The target is protoporphyrinogen IX dehydrogenase [quinone] from Betaproteobacteria: MMSATLIVYSTVDGHTLAICRRIAEILEKHGEETVLVEIGEAIEMDCRRFNKIVVGASIRYGSHRPVLYRFINRHRTDLERAASAFFSVGAVARKPGKDTPEGNPYFAKFVRKGGWVPPLAAVFAGKIDYPKYSLLEKWIIRMIMHITHGPTDISGTFEFTDWAAVECFAERIAAAEPTQI

The starting design is a 93-residue minibinder: GLEEFAGVDEARLTERLLSAVDLYERGRLGELSPAERELARIAFESERERLRRAAQGESADAVALEQLREFERAVNEGRDTPLIRALLAIVRE

Structure prediction before any mutation:
């Protein structure tokens, strides 16, 4: 019987999608079929055929996008049936103590707003990609990076992602079993 | 100095500042503290200056770098500028 994993991504700068692609690669090495779908498109999908559902979402302006919560509410039954996993991507996860779901305040906010506690969860650092920011965003983010000892070269892209942690998370997903009969 | 910003929650500060400039741009000033309004005002004045100088042939990114170097210098020298005052007020709230 072929196992199919749905991987749903909500991305702003493509980095959450890059993480999802690495997870898909690892799951496929374990013989799983993966289907990678943007979250806005996934809202209308029939998720009943998937025995695993992975949701990856970036944080923008201190919160996840409202479309994340619409997806969770629409597909709650399938998320609870499947061996589901969630990860968030945000710059604060680059800091010690903020790189776990227990220590990350935005993961805590997600659980409070969504009312769904994923059976597998992770938080990953993303990147600071100054060339993709508006002129105002560059100014503000660089000012904040200066006072918090982060990268300030506005011509640069600075990646903080712990790819070994991403790969470890993917292995946990590969080993997961649905909790329902 | 930079020590006045020790222990700042980077993610919370980023959220507050980016939200503040968005609300300010939309005219929703009543949802902003006085410090947030002042910071947003300065951010947009600085952006206007960057754009004005770009229209005269300078690189907008180079002007942004110059403005940020002045901010960095002012922080390091312990100067009391309107931007630093607003930022410290926000951090201390």
């Amino acid at each position: 019987m072929m196992s199919a994993t749905l991987i749903v991504y909500s991305t702003v700068d493509g980095h959450t999608l890059a993480i999802c692609r690495r997870i898909a690669e690892i799951l496929e090495k374990h013989g799983e079929e993966t289907v990678l779908v943007e979250i806005g498109e996934a809202i209308e999908m029939d998720c009943r055929r998937f025995n695993k559902i992975v949701v990856g979402a970036s944080i923008r302006y201190g919160s996840h996008r409202p479309v994340l919560y619409r997806f969770i509410n629409r597909h709650r039954t399938d998320l609870e049936r499947a061996a589901s996993a969630f990860f968030s991507v945000g710059a604060v996860a680059r800091k010690p103590g903020k790189d776990t779901p227990e220590g990350n305040p935005y993961f805590a906010k997600f659980v409070r707003k969504g009312g769904w506690v994923p059976p597998l969860a992770a938080v990953f650092a993303g990147k600071i990609d100054y060339p993709k920011y508006s002129l105002l965003e560059k100014w503000i983010i660089r000012m904040i990076m200066h006072i918090t000892h982060g990268p300030t070269d506005i011509s640069g892209t600075f990646e903080f992602t712990d790819w070994a942690a991403v790969e470890c998370f993917a292995e946990r997903i590969a080993a997961a079993e649905p909790t329902q009969i | 100095g930079l020590e006045e910003f020790a222990g700042v929650d980077e993610a919370r500060l980023t959220e507050r500042l980016l939200s503040a400039v968005d609300l300010y741009e939309r005219g929703r000033l009543g949802e902003l503290s006085p410090a947030e309004r002042e910071l947003a005002r300065i951010a947009f004045e600085s952006e206007r200056e960057r754009l004005r100088r770009a229209a005269q042939g300078e690189s907008a990114d180079a002007v942004a770098l110059e403005q940020l170097r002045e901010f960095e210098r002012a922080v390091n020298e312990g100067r009391d500028t309107p931007l630093i005052r607003a930022l410290l007020a926000i951090v201390r709230e």

The site centres on a target helix exposing hydrophobic Leu135, Leu136, Trp139, Ile140, Met143, Ile144 and Ile147. Around them lie the target's Tyr61, His146 and positively charged Arg94, Lys95, Lys138 and Arg142. The binder meets this surface with four helices.

However plausible they look, all structures and binding effects here are computed, not measured. Each design mutates the baseline, meaning the best binder so far, and is compared with it.

## Design 1: Leu87Phe

Leu87, in binder helix 4, rests against target Met143. Will Leu87Phe let the binder engage the target more strongly?

Result: No, about as strongly, by prediction. Phe87 also reaches target Ile147, but gains and losses elsewhere may cancel out. The baseline stays.

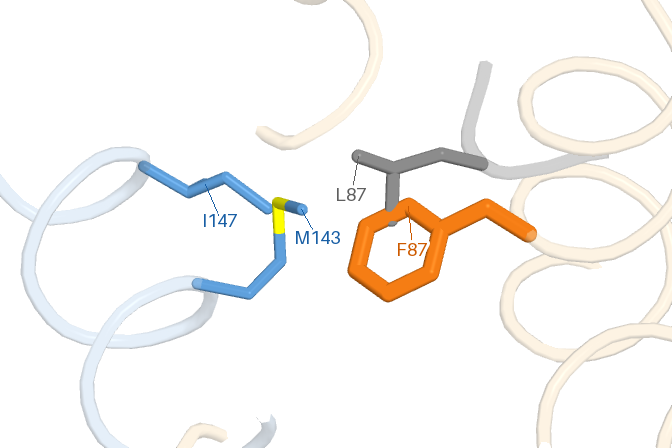
Leu87Phe beside target Met143 and Ile147, with the old side chain gray, the new one orange and target residues blue. Throughout, dashed lines are the polar contacts of just the one model drawn; the text goes by what most predictions agree on, which may be fewer bonds.

## Design 2: Leu39Phe

Leu39, in binder helix 2, has no consistent contact with the target. True or false: Leu39Phe strengthens binding.

Result: True, predicted binding improves. Phe39 reaches target Trp139, Ile140 and Met143, and binder Glu47 now meets target Leu136. The larger ring probably fills a hydrophobic gap. This becomes the baseline.

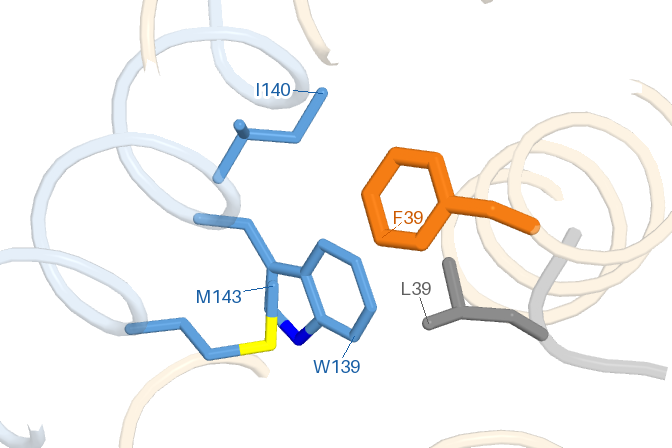
Leu39Phe with target Trp139, Ile140 and Met143.

## Design 3: Leu18Val

Leu18, in binder helix 1, touches target Ile140. If Leu18Val were made, would binding suffer?

Result: Yes, predicted binding would suffer. Val18 touches target Tyr61 and Ile140, while binder Leu68 loses target Trp139. Valine's shorter reach and poorer fit to helices may be responsible.

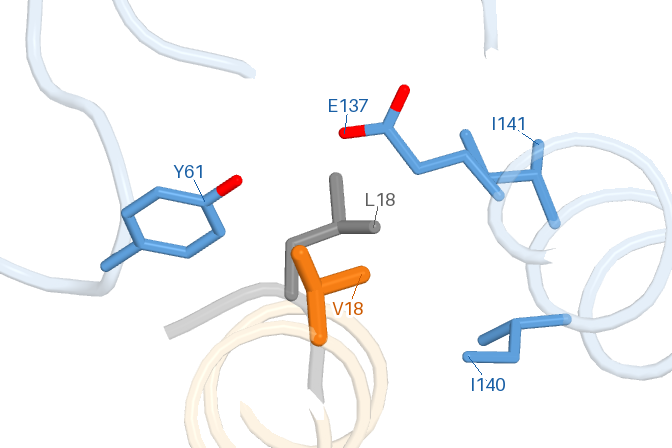
Leu18Val with target Tyr61, Glu137, Ile140 and Ile141.

## Design 4: Glu10Leu + Glu47Tyr

Binder Glu10, in helix 1, forms salt bridges with target Arg94 and Lys95 and touches Met145 and Thr148. Binder Glu47, in helix 2, lies against target Leu136. How does Glu10Leu + Glu47Tyr alter recognition of the target?

Result: Predicted recognition worsens greatly, and no reliable bound arrangement emerges. Leucine cannot form those salt bridges, a likely cost, although either mutation could be to blame.

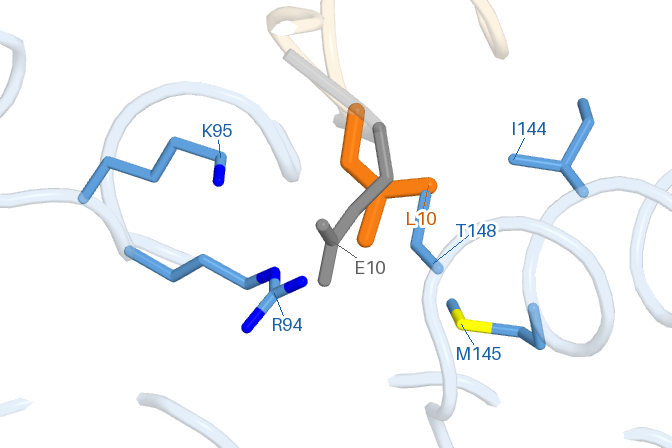
Glu10Leu with target Arg94, Lys95, Met145 and Thr148.

## Design 5: Ala43Glu

Ala43, in binder helix 2, sits against target Trp139. Does Ala43Glu make this a better binder?

Result: No, it is predicted to be a far worse one, and its placement is uncertain. A snug spot against an aromatic ring probably cannot accept a longer, charged side chain.

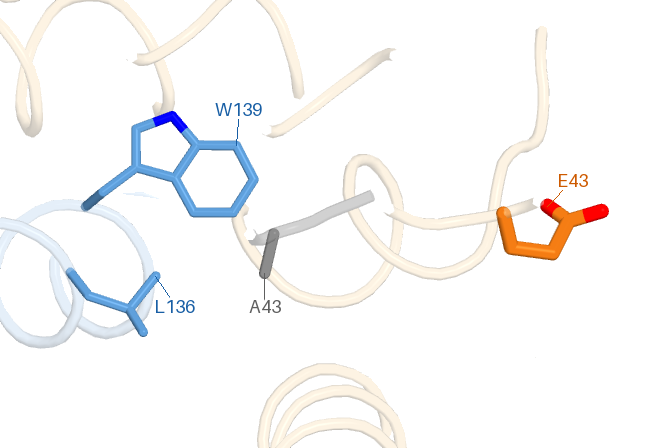
Ala43Glu, overlaid on the earlier pose, with target Leu136 and Trp139.

## Design 6: Leu51Ile + Leu65Phe

Leu51, in binder helix 2, contacts target Leu135, while Leu65, in binder helix 3, grazes target Arg142. A basic question: what does Leu51Ile + Leu65Phe do to affinity?

Result: It sharply reduces predicted affinity, leaving no dependable model of the complex. Altered branching at 51 or added bulk at 65 might disturb packing, but their effects cannot be separated.

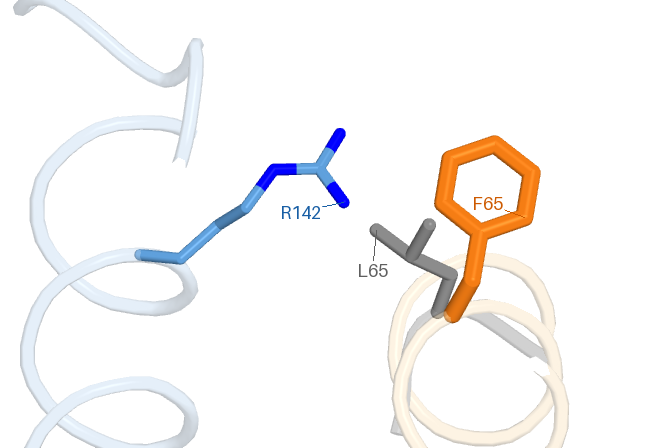
Leu65Phe, overlaid on the earlier pose, with target Arg142.

## Design 7: Phe39Tyr

Binder Phe39 nestles among target Trp139, Ile140 and Met143. Will Phe39Tyr let the binder engage more strongly?

Result: No, far less strongly, according to a prediction that cannot place it with confidence. Tyrosine adds only a hydroxyl, which probably lacks room or a hydrogen-bond partner in this hydrophobic patch.

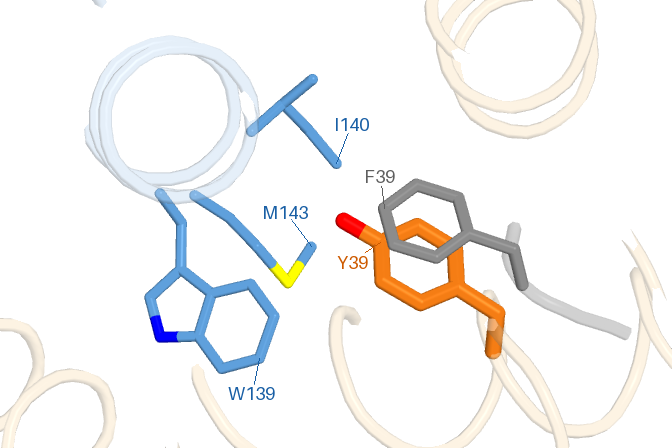
Phe39Tyr with target Trp139, Ile140 and Met143.

## Design 8: Leu13Tyr + Asp22Asn

In binder helix 1, Leu13 touches target Ile144 and Asp22 makes no lasting contact. True or false: Leu13Tyr + Asp22Asn strengthens binding.

Result: False; computed binding is essentially unchanged. Tyr13 keeps target Ile144, and Asn22 brushes target Tyr61. Among other shifts, binder Glu15 gains hydrogen bonds to the target backbone at Tyr61 and Gly62, perhaps offset by binder Thr14 losing target Ile144. Neither mutation is kept.

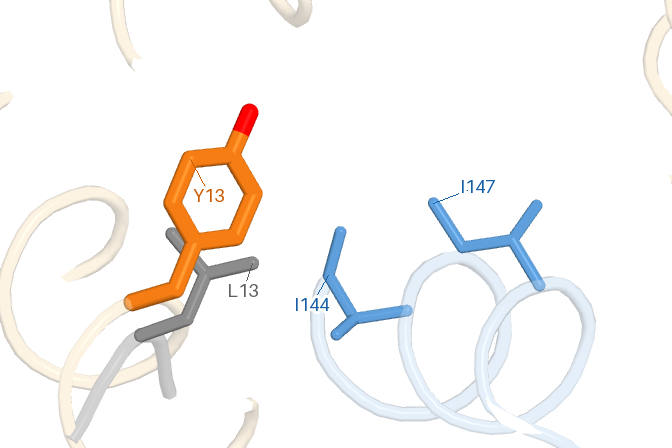
Leu13Tyr with target Ile144 and Ile147.

## Design 9: Asp22Val

Binder Asp22 has no regular partner on the target. If Asp22Val were made, would binding suffer?

Result: No, it is expected to hold steady. Val22 finds no partner either, which probably explains why the charge matters little. The baseline keeps Asp22.

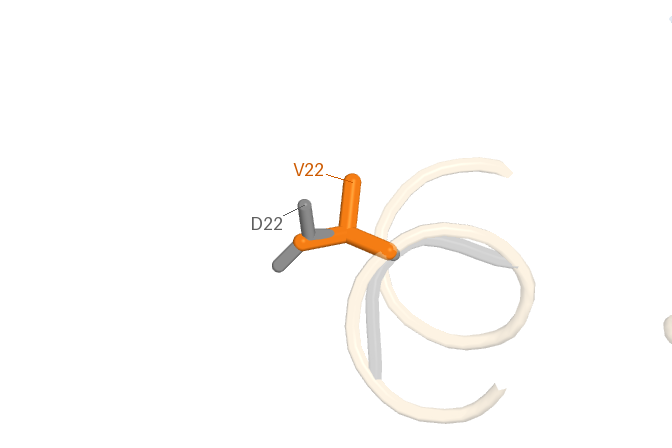
Asp22Val, with the old binder overlaid on the new pose and no target residue close enough to draw.

## Design 10: Glu15Arg + Leu17Ser

In binder helix 1, Glu15 skims target Tyr61 and Gly62, while Leu17 presses against target Ile140 and Ile144. How does Glu15Arg + Leu17Ser alter recognition?

Result: Modelled recognition worsens severely, with no trustworthy binding geometry. Small, polar serine probably gives up leucine's hydrophobic packing, though the charge reversal at 15 may also contribute.

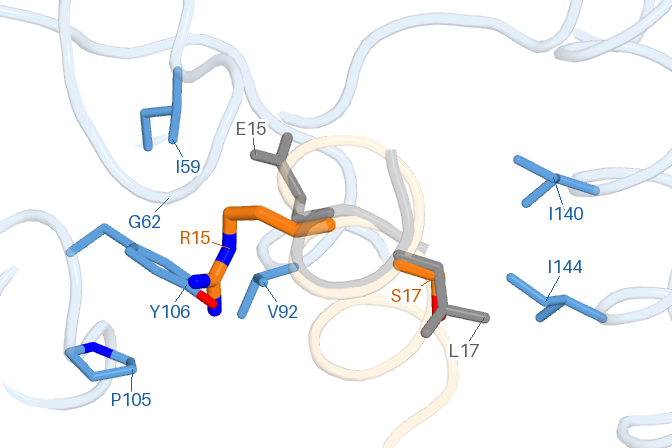
Glu15Arg + Leu17Ser, overlaid on the earlier pose, with target residues including Gly62, Tyr106, Ile140 and Ile144.

## Design 11: Leu18Phe + Ser19Leu

Binder Leu18 touches target Ile140, while its neighbour Ser19 has no stable target contact. Does Leu18Phe + Ser19Leu make this a better binder?

Result: Yes, by prediction it does. Phe18 spans target Tyr61, Glu137, Ile140 and Ile141, and binder Glu15 settles against target Gly62. Leu19 stays off the interface, so the ring is the likelier cause, though it is not tested alone. Both mutations enter the baseline.

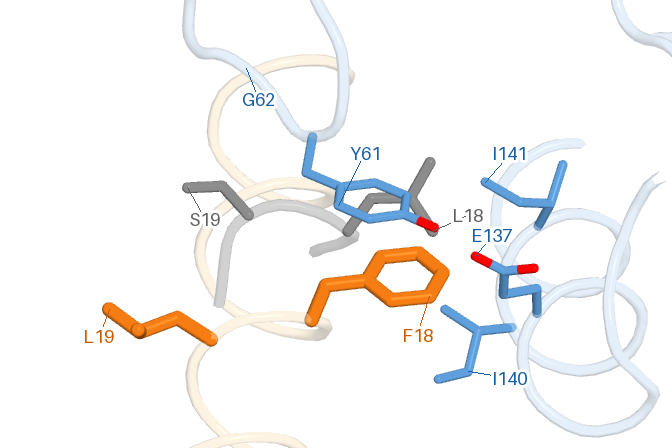
Leu18Phe + Ser19Leu with target Tyr61, Gly62, Glu137, Ile140 and Ile141.

## Design 12: Glu72Leu

Glu72, in binder helix 3, leans on target His146. Put simply, what does Glu72Leu do to affinity?

Result: It greatly reduces predicted affinity. Leu72 still touches target His146, so the contacts do not explain the drop. Losing a negative charge near target Arg142 might.

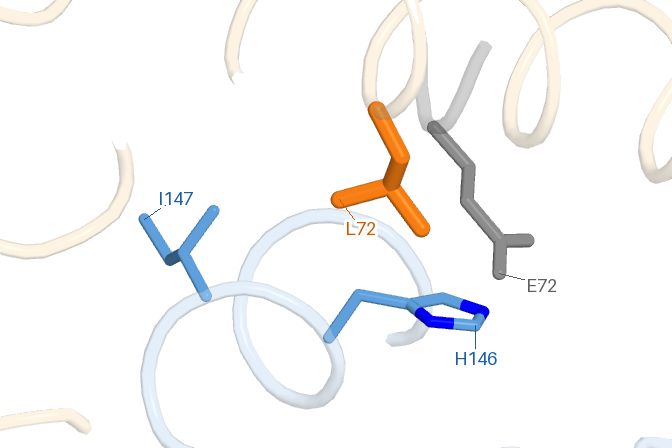
Glu72Leu with target His146 and Ile147.

## Design 13: Ala11Leu + Leu65Asp

Ala11, in binder helix 1, touches target Tyr106 and hydrogen-bonds to it through the backbone. Binder Leu65 only brushes target Arg142. Will Ala11Leu + Leu65Asp let the binder engage more strongly?

Result: No, predicted engagement is far weaker, and the binder's position is unresolved. Leucine may crowd the target, or aspartate may destabilise binder helix 3.

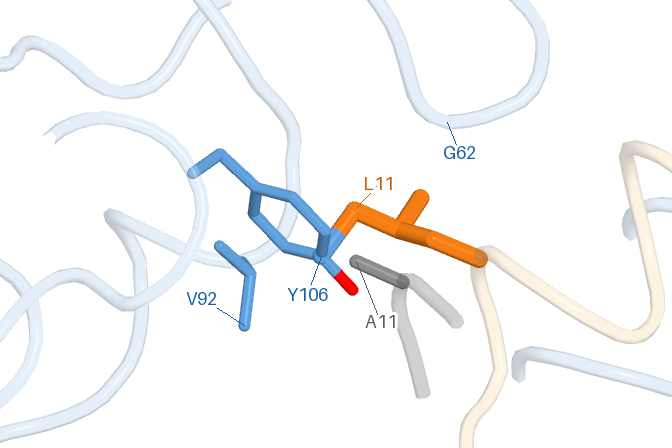
Ala11Leu with target Gly62, Val92 and Tyr106.

## Design 14: Glu47Val

Binder Glu47 lies against target Leu136. True or false: Glu47Val strengthens binding.

Result: False; predicted binding gets much weaker, with no reliable complex to inspect. Although valine is hydrophobic like that neighbour, its short, branched shape may fit this helical position poorly.

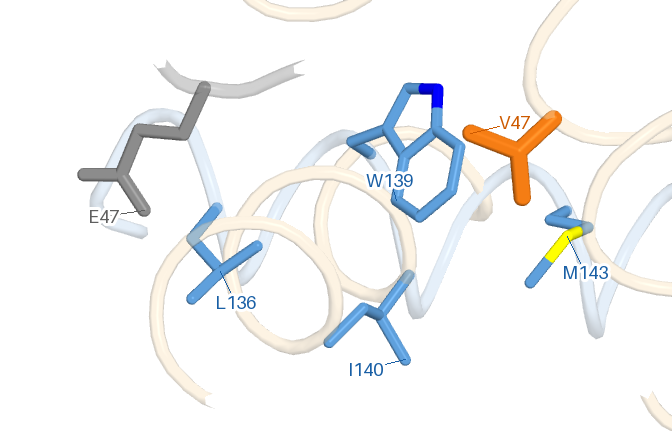
Glu47Val, overlaid on the earlier pose, with target Leu136, Trp139, Ile140 and Met143.

## Design 15: Glu72Asp

Binder Glu72 rests on target His146. If Glu72Asp were made, would binding suffer?

Result: No, predicted binding would actually improve. Asp72 keeps that contact and adds a hydrogen bond to target His146 and a salt bridge with Arg142. The shorter side chain seems to position the same charge better. This becomes the baseline.

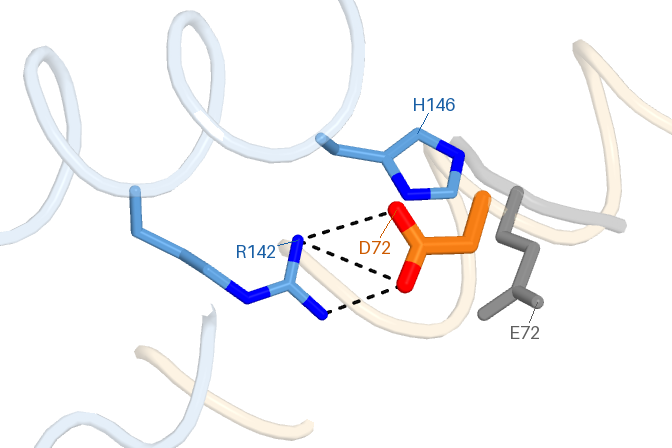
Glu72Asp with target Arg142 and His146.

## Design 16: Ala11Ile + Asp61Asn

Binder Ala11 meets target Tyr106 through packing and a backbone hydrogen bond. Asp61, in binder helix 3, forms a salt bridge with target Lys138. How does Ala11Ile + Asp61Asn alter recognition?

Result: Predicted recognition worsens. Ile11 touches target Val92, Pro105 and Tyr106 but lacks the backbone bond, and Asn61 holds target Lys138 by only a hydrogen bond. Binder Glu10 also loses its hydrogen bond to target Thr148. These polar losses probably outweigh the added packing, though neither mutation is isolated.

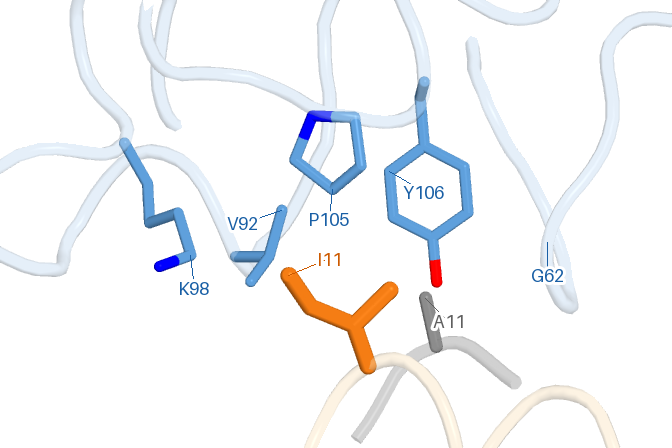
Ala11Ile with target residues including Val92, Pro105 and Tyr106.

## What this target wants

The overall best is Design 15, which carries Leu18Phe + Ser19Leu + Leu39Phe + Glu72Asp and has a confidently modelled interface. It is predicted to bind far better than the start: GLEEFAGVDEARLTERLFLAVDLYERGRLGELSPAEREFARIAFESERERLRRAAQGESADAVALEQLREFDRAVNEGRDTPLIRALLAIVRE

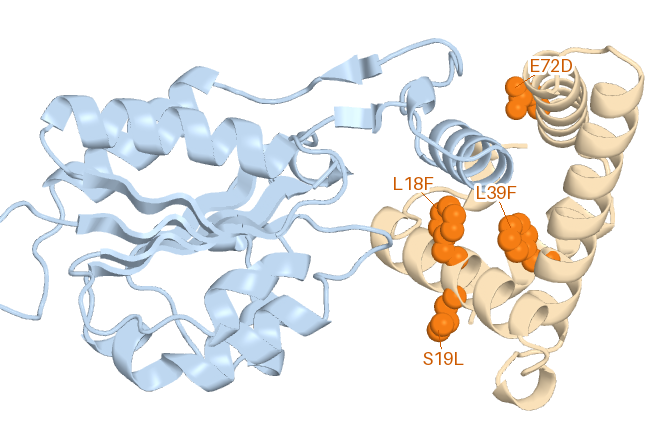
The final complex, with the target pale blue, the binder pale orange and side chains that differ from the start as orange spheres.

The predictions favor a hydrophobic centre, with phenylalanine at binder position 39 against target Trp139, Ile140 and Met143, and probably another at 18 reaching target Tyr61 and Ile141. Small Ala43 supports this packing from the binder side, as Leu17 likely does.

Around that centre, they favor acidic binder residues: Asp72 for target Arg142 and His146 and, on the less direct evidence of paired mutations, Glu10 for target Arg94 and Lys95 and Asp61 for target Lys138. They also favor keeping binder Glu47 and, tentatively, Ala11 and Leu65, while positions 13 and 22 tolerate the changes tried.

The predictions argue against tyrosine at binder position 39, glutamate at 43, valine at 18 or 47, and leucine in place of the acid at 72.